# Reviewing an antibody Fv against archaeal ribosomal protein eS17

## The two sequences and the site

The target is eS17, a protein of the small ribosomal subunit, from Archaea.

Target sequence: MGKVRTRKVKTLAREILETYKDQISVSFEDNKRLVRSVLQGRFSKRLANRVAGYLTSLAKRTLDTQQQAEETKITEEQQSNVS

The binder is an antibody Fv, a heavy-chain and a light-chain variable domain, each numbered sequentially from its own first residue.

Starting Fv: VH: DVQLQESGPSLVKPSQTLSLTCSVTGDSKGFIPFSWIRKFPGNRLEYMGYVYVNGKAKYNPSLKSRISITRDTSKNQYYLDLNSVTTEDTATYYCANSSEGYWGQGTLVTVSA VL: DIVLTQSPATLSVTPGNSVSLSCRASQSVLTLVHWYQQKSHESPRLLIKYASTPASGIPSRFSGSGSGTDFTLSINSVETEDFGMYFCQQVFQDPSTFGGGTKLEIK

In silico complex, binder last:
């Protein structure tokens, strides 16, 4: 896998994420169907699967980041009230 | 497994704000977007908008000046506010997770003087 | 907005026969079309994602096809529980839009 291919995968996944936010899932299989629909066979199945894999990881990281931010706010509020 | 339930008033007067709550029970850990959709008399469906897991929302342009969709992750609740309603806003309102295909049972809201 | 035109508006069928429901988009939406069933007094049920992918738990008698502007939902050997409304939805361009529906009724 070359550097150009990795950069292309990330770029396509980010564009799909921003355009189709209401369709995004944490399920790789669901995201694979979305990616293949959008790319319409313009790229290999291998590339499309990599785009779907990265898209899925972005969605999961967004969910994790949001959960961590909410947990941090609750902890900070609890600590300030104690002091 | 996962259940979505709309709640709120069934009757709203014109010019008021329609406020609905969607409560989610069960394991919704993988839910990324959350949508509001309404069905008018005569079976016409309208996609109203969604809120994403990070709180960012996007609305149907036909409703943009009147609509707000928000979430409270700690309560696992999602909210719809629709301002300045008219009788044209009479519909059955659904909350849904579009990516997983879960829909609430719907709540009929009638806008009448 | 992308207009989805569903035809016919009403389709009468005897149980056991097969039917096809049409959804036509005013411009290409690639394969970004979903199909829903809605029975009286129920919420919509997702049947087909992305033109041709059955949703989880959907009976095999439901299938979808098409790309671009022309989409078809096929029901092989219609059962009595299949009667109700059927809607297509495009998710290609905001705002997402729905077709006007096809009512499937007993002949």
């Amino acid at each position: 896998m070359g550097k150009v291919r990795t950069r292309k995968v990330k770029t396509l996944a980010r564009e799909i994420l921003e355009t189709y936010k209401d369709q995004i899932s944490v399920s790789f299989e669901d995201n694979k169907r979305l990616v293949r629909s959008v790319l319409q066979g313009r790229f290999s199945k291998r590339l499309a699967n990599r785009v779907a894999g990265y898209l899925t990881s972005l969605a999961k990281r967004t969910l994790d980041t949001q959960q961590q931010a909410e947990e941090t706010k609750i902890t900070e509020e609890q600590q300030s009230n104690v002091s | 497994d996962v259940q979505l339930q709309e709640s709120g008033p069934s009757l709203v007067k014109p010019s008021q704000t329609l406020s609905l709550t969607c409560s989610v029970t069960g394991d919704s850990k993988g839910f990324i977007p959350f949508s509001w959709i309404r069905k008018f008399p005569g079976n016409r469906l309208e996609y109203m908008g969604y809120v994403y897991v990070n709180g960012k929302a996007k609305y149907n342009p036909s409703l943009k000046s009147r609509i707000s969709i928000t979430r409270d992750t700690s309560k696992n609740q999602y909210y719809l506010d629709l301002n300045s309603v008219t009788t044209e806003d009479t519909a059955t309102y659904y909350c849904a997770n579009s990516s997983e295909g879960y829909w609430g049972q719907g709540t009929l809201v009638t806008v009448s003087a | 907005d992308i207009v989805l035109t569903q035809s016919p508006a009403t389709l009468s069928v005897t149980p056991g026969n097969s039917v096809s429901l049409s959804c036509r988009a005013s411009q290409s939406v690639l394969t970004l079309v979903h199909w829903y069933q809605q029975k009286s007094h129920e919420s919509p049920r997702l049947l087909i994602k992305y033109a041709s992918t059955p949703a989880s738990g959907i009976p095999s008698r439901f299938s979808g096809s098409g790309s671009g502007t022309d989409f078809t939902l096929s029901i092989n050997s219609v059962e009595t529980e299949d009667f109700g409304m059927y809607f297509c939805q495009q998710v290609f361009q905001d705002p997402s839009t729905f077709g006007g529906g096809t009512k499937l009724e007993i002949k």

Every structure here is modelled, and every verdict on binding is a prediction drawn from that modelled interface, not a measurement.

The site is mostly helical, with loop residues at Tyr20, Ile24 to Val26 and Gln40. It mixes greasy patches (Ile24, Val26, Leu34, Val38, Leu63) with charged residues (Lys21, Asp22, Asp30, Arg33). In the starting model, heavy-chain Ile32 and Val53 cover the greasy surface around Leu63, while heavy-chain Tyr50 lies against Lys21 and Asp22. The light chain covers the other side: Leu30 and Leu32 meet Val38, Thr31 hydrogen-bonds to Ser37, and Tyr50 rests on Arg33 and Leu34.

Each design below is built on the parent sequence, meaning the best one so far, and is compared with it.

## The first CDR of each chain

The first design combines heavy-chain Lys29→Trp and Gly30→Phe with light-chain Leu30→Gln. Computed binding goes down sharply, and the parent sequence stays as it is. Heavy-chain Lys29 and Gly30 only graze the target near Leu63, whereas light-chain Leu30 sits on target Val38 and Gln40. The variant has no dependable modelled placement, so its new contacts can't be read. Polar glutamine probably suits Val38 less well than leucine, but the three changes are not separated.

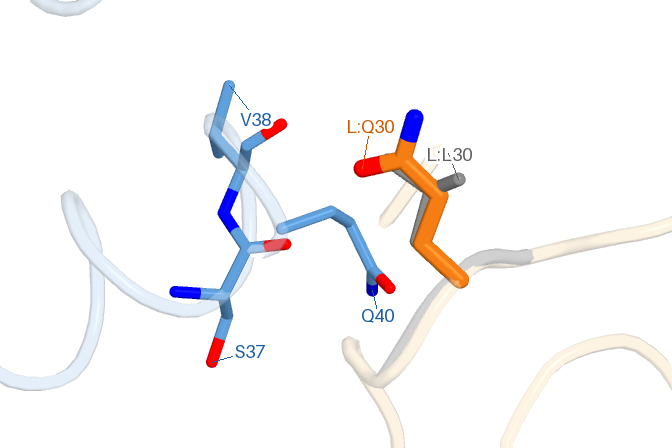
Light-chain Leu30→Gln, laid onto the earlier pose near target Ser37, Val38 and Gln40, with the old side chain gray, the new one orange and the target's residues blue. These views use one predicted model apiece and draw its polar contacts as dashes; some don't hold up in repeat predictions, and the text doesn't count them.

Heavy-chain Lys29→Val is next, with light-chain Thr31→Ala and Lys49→Tyr. This too is expected to hurt badly, and the parent sequence is kept. Light-chain Thr31 hydrogen-bonds to target Ser37, which alanine's side chain cannot do; that loss may contribute. Heavy-chain Lys29 and light-chain Lys49 make only marginal contact, the latter near target Asp30. Again the model is too uncertain to show what replaces these contacts.

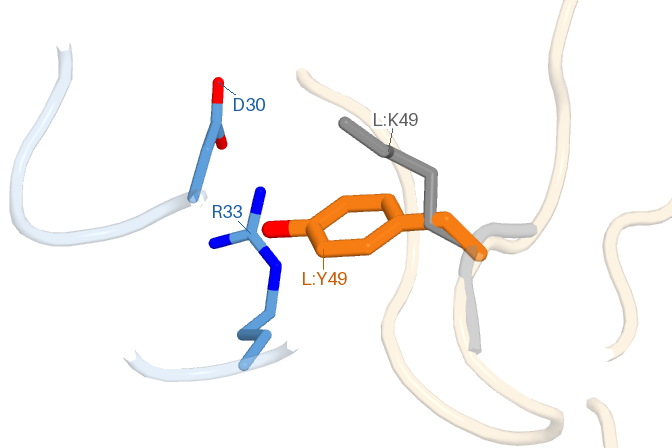
Light-chain Lys49→Tyr, laid onto the earlier pose near target Asp30 and Arg33.

Another design brings together heavy-chain Ile32→Leu, heavy-chain Tyr52→Phe and light-chain Leu32→Pro. The modelled interaction gets much weaker, so none of these is adopted. Heavy-chain Ile32 covers target Ile24, Ser25, Val26 and Leu63, Tyr52 touches Lys21, and light-chain Leu32 fills in against Tyr20, Ser37 and Val38. Proline is the least conservative of the three, being rigid in a loop, and may be the main problem. With no trustworthy pose, that remains a guess.

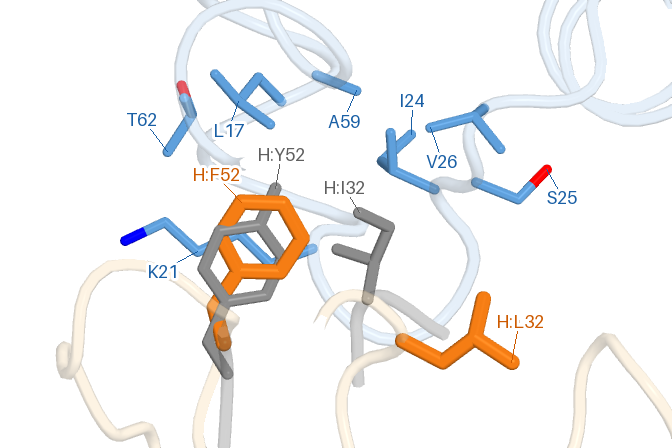
Heavy-chain Ile32→Leu and Tyr52→Phe near target Leu17, Lys21, Ile24, Ser25, Val26, Ala59 and Thr62.

## Heavy-chain positions 33 and 31

Heavy-chain Pro33→Ser is a single change in the first CDR. It is expected to help, and Ser33 enters the parent sequence. The proline rests on target Asp22; the serine only skims Lys21 and Asp22. Nearby, heavy-chain Tyr52 gains contact with Thr62, while Ile32 lets go of Val26 and light-chain Asp94 is no longer close to the like-charged Asp22. A smaller, less rigid residue may let its neighbours settle better, even though it touches less itself.

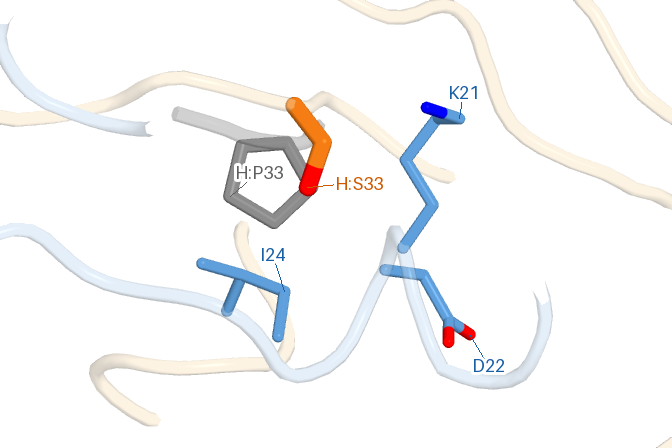
Heavy-chain Pro33→Ser near target Lys21, Asp22 and Ile24.

Heavy-chain Phe31→Leu, also tried alone, leaves computed binding about where it was, and Phe31 is retained. Both side chains merely brush target Leu63. Elsewhere, heavy-chain Val53 loses its contact with Leu63 and Ser99 its contact with Gln23, yet the prediction hardly moves. An aromatic ring seems unnecessary at this edge position, since either greasy side chain does equally little.

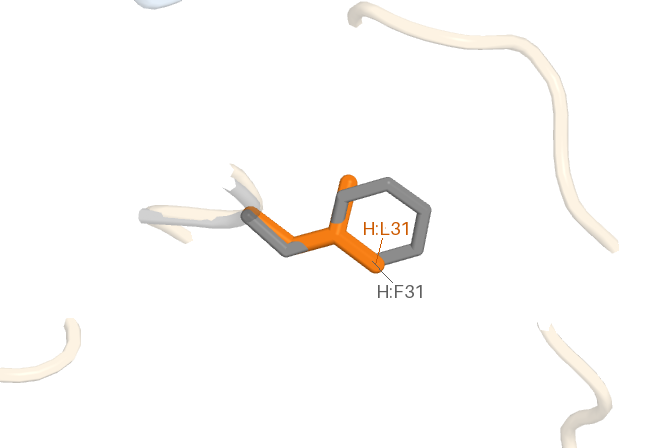
Heavy-chain Phe31→Leu, with no target residue close enough to be drawn.

## The second and third heavy-chain CDRs

Tyr50, in the second heavy-chain CDR, lies over target Lys21 and Asp22. With Tyr50→Asp, the modelled interaction gets weaker, and the tyrosine stays. Asp50 still touches Asp22, but now with like charges facing each other, and the contact with Lys21 is gone. Heavy-chain Lys56 and Lys58 pick up salt bridges with Glu18 and Asp22, which do not make up the difference. The likely reason is a large aromatic surface traded for a small acid beside another acid.

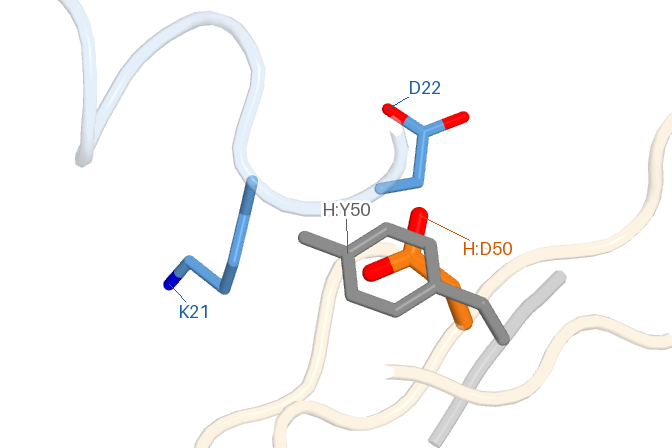
Heavy-chain Tyr50→Asp near target Lys21 and Asp22.

The following design joins heavy-chain Phe31→Pro and Ser99→Gly to light-chain Tyr50→Asn. Computed binding falls steeply, and the parent sequence stands. Heavy-chain Ser99, in the third CDR, touches target Gln23 and Ser25 and hydrogen-bonds to the backbone of Ile24; glycine has no side chain to do so. Light-chain Tyr50 covers Arg33 and Leu34, where asparagine offers far less surface. Either loss could matter, as could the proline, and the unreliable pose does not say which.

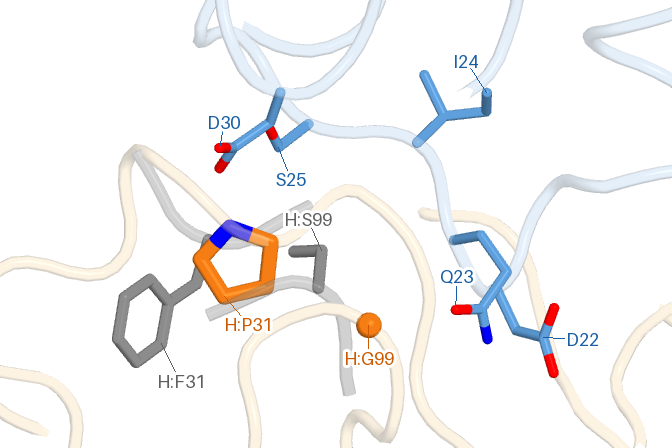
Heavy-chain Ser99→Gly and Phe31→Pro near target Asp22, Gln23, Ile24, Ser25 and Asp30.

Heavy-chain Ser99→Ala tests that serine by itself. The prediction is essentially unchanged, so Ser99 is kept. Alanine still rests on target Gln23 and Ser25, but the side-chain hydrogen bond to the backbone of Ile24 disappears, and a backbone-to-backbone hydrogen bond with Asp22 appears. Small size looks sufficient here, with the serine hydroxyl apparently optional.

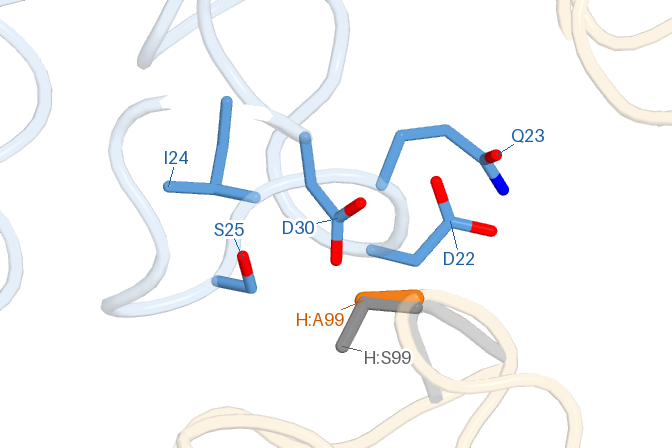
Heavy-chain Ser99→Ala near target Asp22, Gln23, Ile24, Ser25 and Asp30.

Three heavy-chain changes come next: Tyr50→Asp, Asn54→Phe and Ser98→Phe. This design is expected to hurt a great deal, and it is set aside. Asp50 again sits near like-charged Asp22, and heavy-chain Tyr47 loses its hydrogen bond to that same residue. Phe54 gains a firmer hold on target Thr62, while Phe98 makes no more of Asp22 and Gln23 than the serine does. Tyr50→Asp is already unfavourable alone, so it probably contributes; the share of the two phenylalanines is unknown.

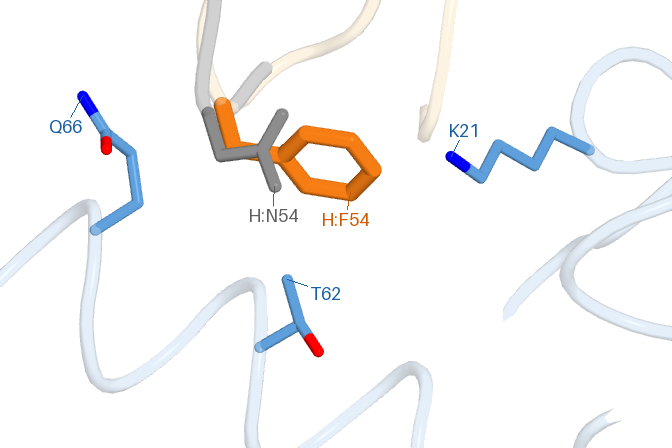
Heavy-chain Asn54→Phe near target Lys21, Thr62 and Gln66.

## The light-chain face and its heavy-chain neighbours

This design pairs heavy-chain Val53→Gln with light-chain Tyr50→Leu and Val91→Ala. The modelled interaction gets weaker, and the parent sequence is unchanged. All three replacements keep their partners: Gln53 on target Leu63, Leu50 on Arg33 and Leu34, Ala91 on Gln23. What disappears is a heavy-chain Ser99 contact with Ser25 and a light-chain Thr31 hydrogen bond to Gln40. Swapping greasy valine for polar glutamine and trimming two light-chain side chains may thin the packing, though no one change can be blamed.

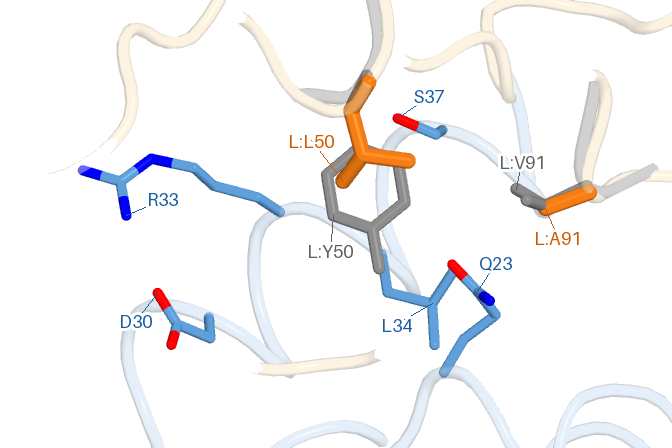
Light-chain Tyr50→Leu and Val91→Ala near target Gln23, Asp30, Arg33, Leu34 and Ser37.

Heavy-chain Ser98→Gly then joins light-chain Thr31→Glu and Leu32→Ala. Computed binding drops heavily, and the parent residues all remain. Light-chain Thr31 hydrogen-bonds to target Ser37 and Gln40, and Leu32 covers Tyr20, Ser37 and Val38. Alanine can fill only part of leucine's space, which is a plausible cost, while glutamate adds a charge. No reliable pose shows how either one sits.

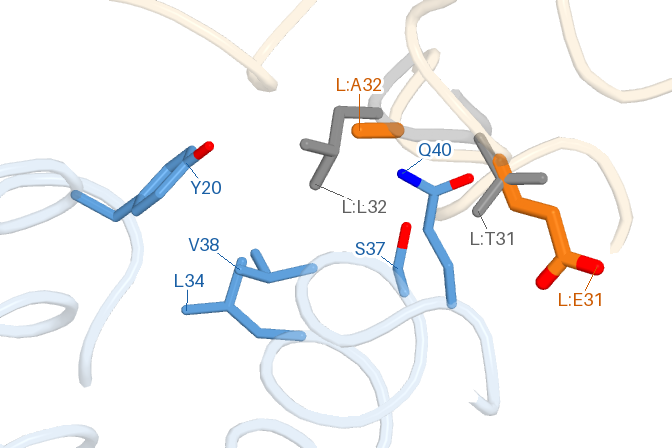
Light-chain Leu32→Ala and Thr31→Glu near target Tyr20, Leu34, Ser37, Val38 and Gln40.

Heavy-chain Ile32→Thr is combined with light-chain Leu30→Met and Leu32→Ile. The prediction is again much worse, and nothing is carried forward. Yet most contacts survive. Thr32 stays on target Leu63 and hydrogen-bonds to the backbone of Ile24, Met30 keeps Val38 and Gln40, and light-chain Ile32 gives up only Ser37. Light-chain Thr31 does lose its hydrogen bond to Gln40. Threonine is less greasy than isoleucine, but the contacts do not account for so large a drop.

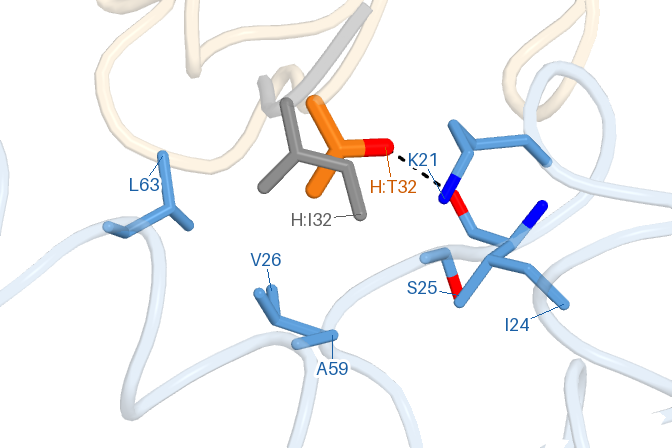
Heavy-chain Ile32→Thr near target Lys21, Ile24, Ser25, Val26, Ala59 and Leu63.

Heavy-chain Val53→Glu meets light-chain Leu30→Pro and Leu32→Phe in another design. It is expected to hurt severely, leaving the parent sequence in place. Heavy-chain Val53 rests on target Leu63, a poor neighbour for a charged glutamate, which may be part of the trouble. The two light-chain leucines share Val38 between them, and both are replaced at once. The pose is not dependable, so the damage cannot be divided among the three.

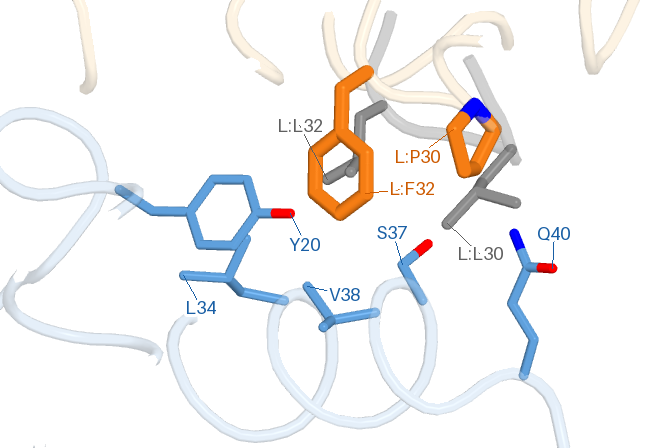
Light-chain Leu32→Phe and Leu30→Pro near target Tyr20, Leu34, Ser37, Val38 and Gln40.

## The middle of the heavy-chain surface

Heavy-chain Ser33→Ala revisits position 33 alone. Computed binding stays about level, and Ser33 remains. Alanine rests on target Asp22, where serine only skims it; Ile32 gains Ser25 as Ser99 loses it. Because alanine and serine come out alike, small size seems to matter more here than the hydroxyl.

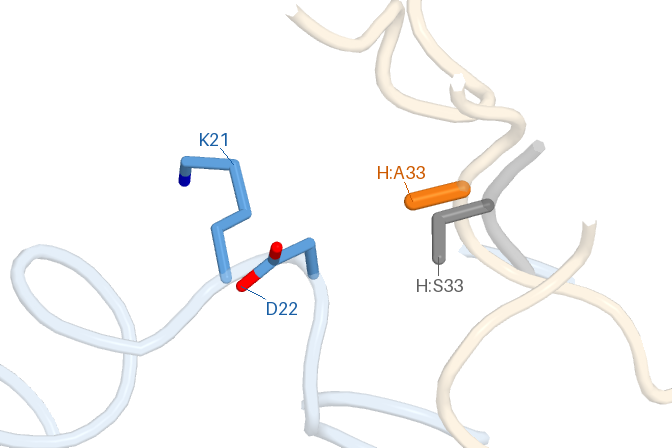
Heavy-chain Ser33→Ala near target Lys21 and Asp22.

Heavy-chain Tyr52→Lys and Glu100→Ala are made together with light-chain Thr31→Ile. The modelled interaction becomes far weaker, and all three parent residues are retained. Heavy-chain Tyr52 sits on target Lys21 and Thr62, so a lysine there would bring positive charge towards positive charge, a likely handicap. Isoleucine also cannot make light-chain Thr31's hydrogen bonds to Ser37 and Gln40. The variant's own contacts are too uncertain to weigh these losses.

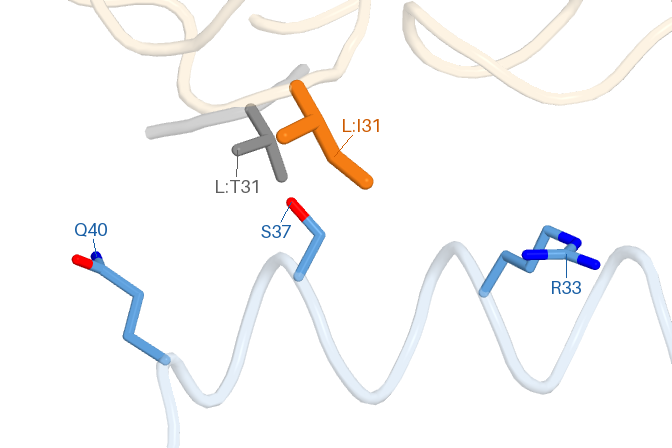
Light-chain Thr31→Ile near target Arg33, Ser37 and Gln40.

Heavy-chain Tyr50→Val is a single change at a position already seen with aspartate. It is expected to hurt, and Tyr50 is kept. Valine holds on to target Asp22 but no longer reaches Lys21. Heavy-chain Tyr52 gains a hydrogen bond to the backbone of Lys21 while losing Thr62, and Val53 loses Leu63. Valine carries no charge, so repulsion cannot be the whole story at position 50; the missing bulk of tyrosine fits both results.

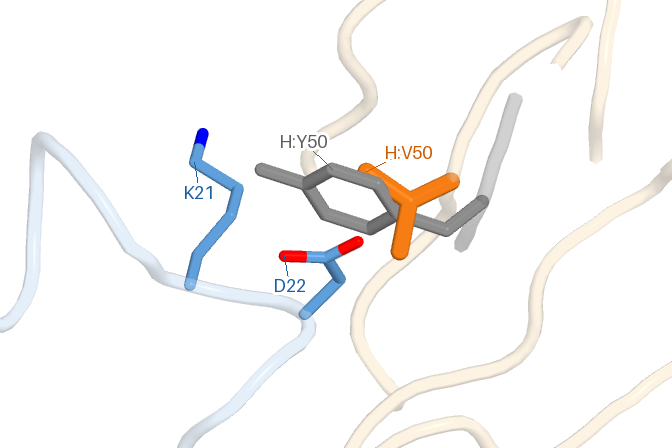
Heavy-chain Tyr50→Val near target Lys21 and Asp22.

Heavy-chain Gly30→Asn and Tyr52→Phe are now tried with light-chain Phe92→Tyr. Computed binding goes up, and all three changes join the parent sequence. Asn30 makes firmer contact with target Val26 than glycine does. Phe52 keeps Lys21 but gives up Thr62, Val53 adds Gln66, and light-chain Tyr92 grazes Tyr20 much as the phenylalanine does. The extra side chain at position 30 is a reasonable source of the gain, but the three changes have not been tested apart.

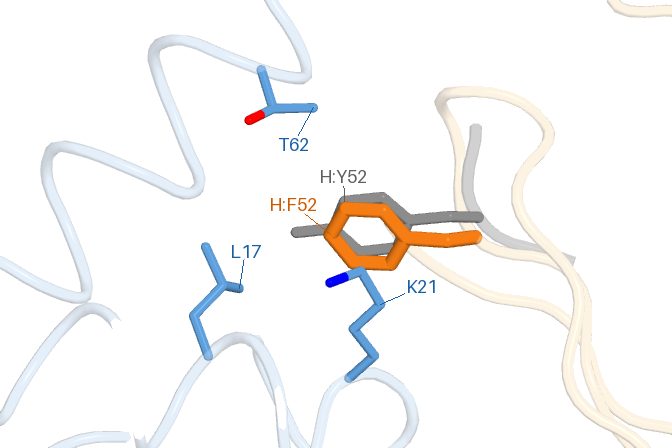
Heavy-chain Tyr52→Phe near target Leu17, Lys21 and Thr62.

Heavy-chain Glu100→Leu removes an acid that lies close to target Asp30. The prediction barely shifts, and Glu100 stays. Leucine finds no lasting contact of its own, and heavy-chain Ser99 loses its hydrogen bond to the backbone of Ile24. Relief from like charge may be offset by that loss, but the contacts do not settle it.

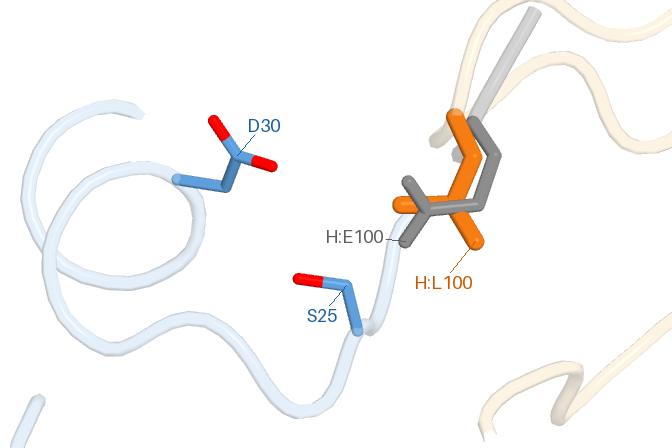
Heavy-chain Glu100→Leu near target Ser25 and Asp30.

## The resulting Fv

The best design overall carries heavy-chain Gly30→Asn, Pro33→Ser and Tyr52→Phe, plus light-chain Phe92→Tyr. Its computed binding is far better than that of the starting Fv, and its interface is modelled with confidence.

Final Fv: VH: DVQLQESGPSLVKPSQTLSLTCSVTGDSKNFISFSWIRKFPGNRLEYMGYVFVNGKAKYNPSLKSRISITRDTSKNQYYLDLNSVTTEDTATYYCANSSEGYWGQGTLVTVSA VL: DIVLTQSPATLSVTPGNSVSLSCRASQSVLTLVHWYQQKSHESPRLLIKYASTPASGIPSRFSGSGSGTDFTLSINSVETEDFGMYFCQQVYQDPSTFGGGTKLEIK

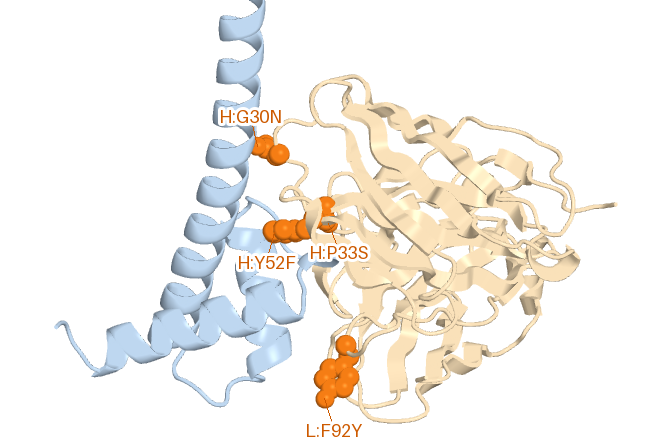
The whole final complex, with the target pale blue, the binder pale orange and the side chains that differ from the start as orange spheres.

## What this target wants from a binder

The predictions favor a large aromatic residue at heavy-chain position 50, over target Lys21 and Asp22. This is the best-supported lesson: aspartate and valine each weaken the modelled interaction when tried alone. At heavy-chain position 33 they favor something small, with serine and alanine level and both ahead of proline. Position 99 also accepts serine or alanine, so its side-chain hydrogen bond looks dispensable.

Other advice is more tentative. Asparagine at heavy-chain position 30 and phenylalanine at 52 belong to a favorable combination, but neither is proven alone, and phenylalanine at 52 also appears in a design that fares badly. Greasy residues at heavy-chain positions 32 and 53 suit the surface around Leu63, and every design that alters either one is predicted to be worse, always alongside other changes.

On the light chain, the safest course is to keep Leu30, Thr31 and Leu32 against Ser37, Val38 and Gln40, and Tyr50 over Arg33 and Leu34. Every design that disturbs them loses predicted binding, though none isolates a single position. Avoid placing acids beside Asp22 or a lysine beside Lys21, and do not count on a new hydrogen bond or salt bridge to repay lost packing. Heavy-chain positions 31 and 100 offer little: leucine at either one changes almost nothing. The most useful next step is to test the combined changes one at a time.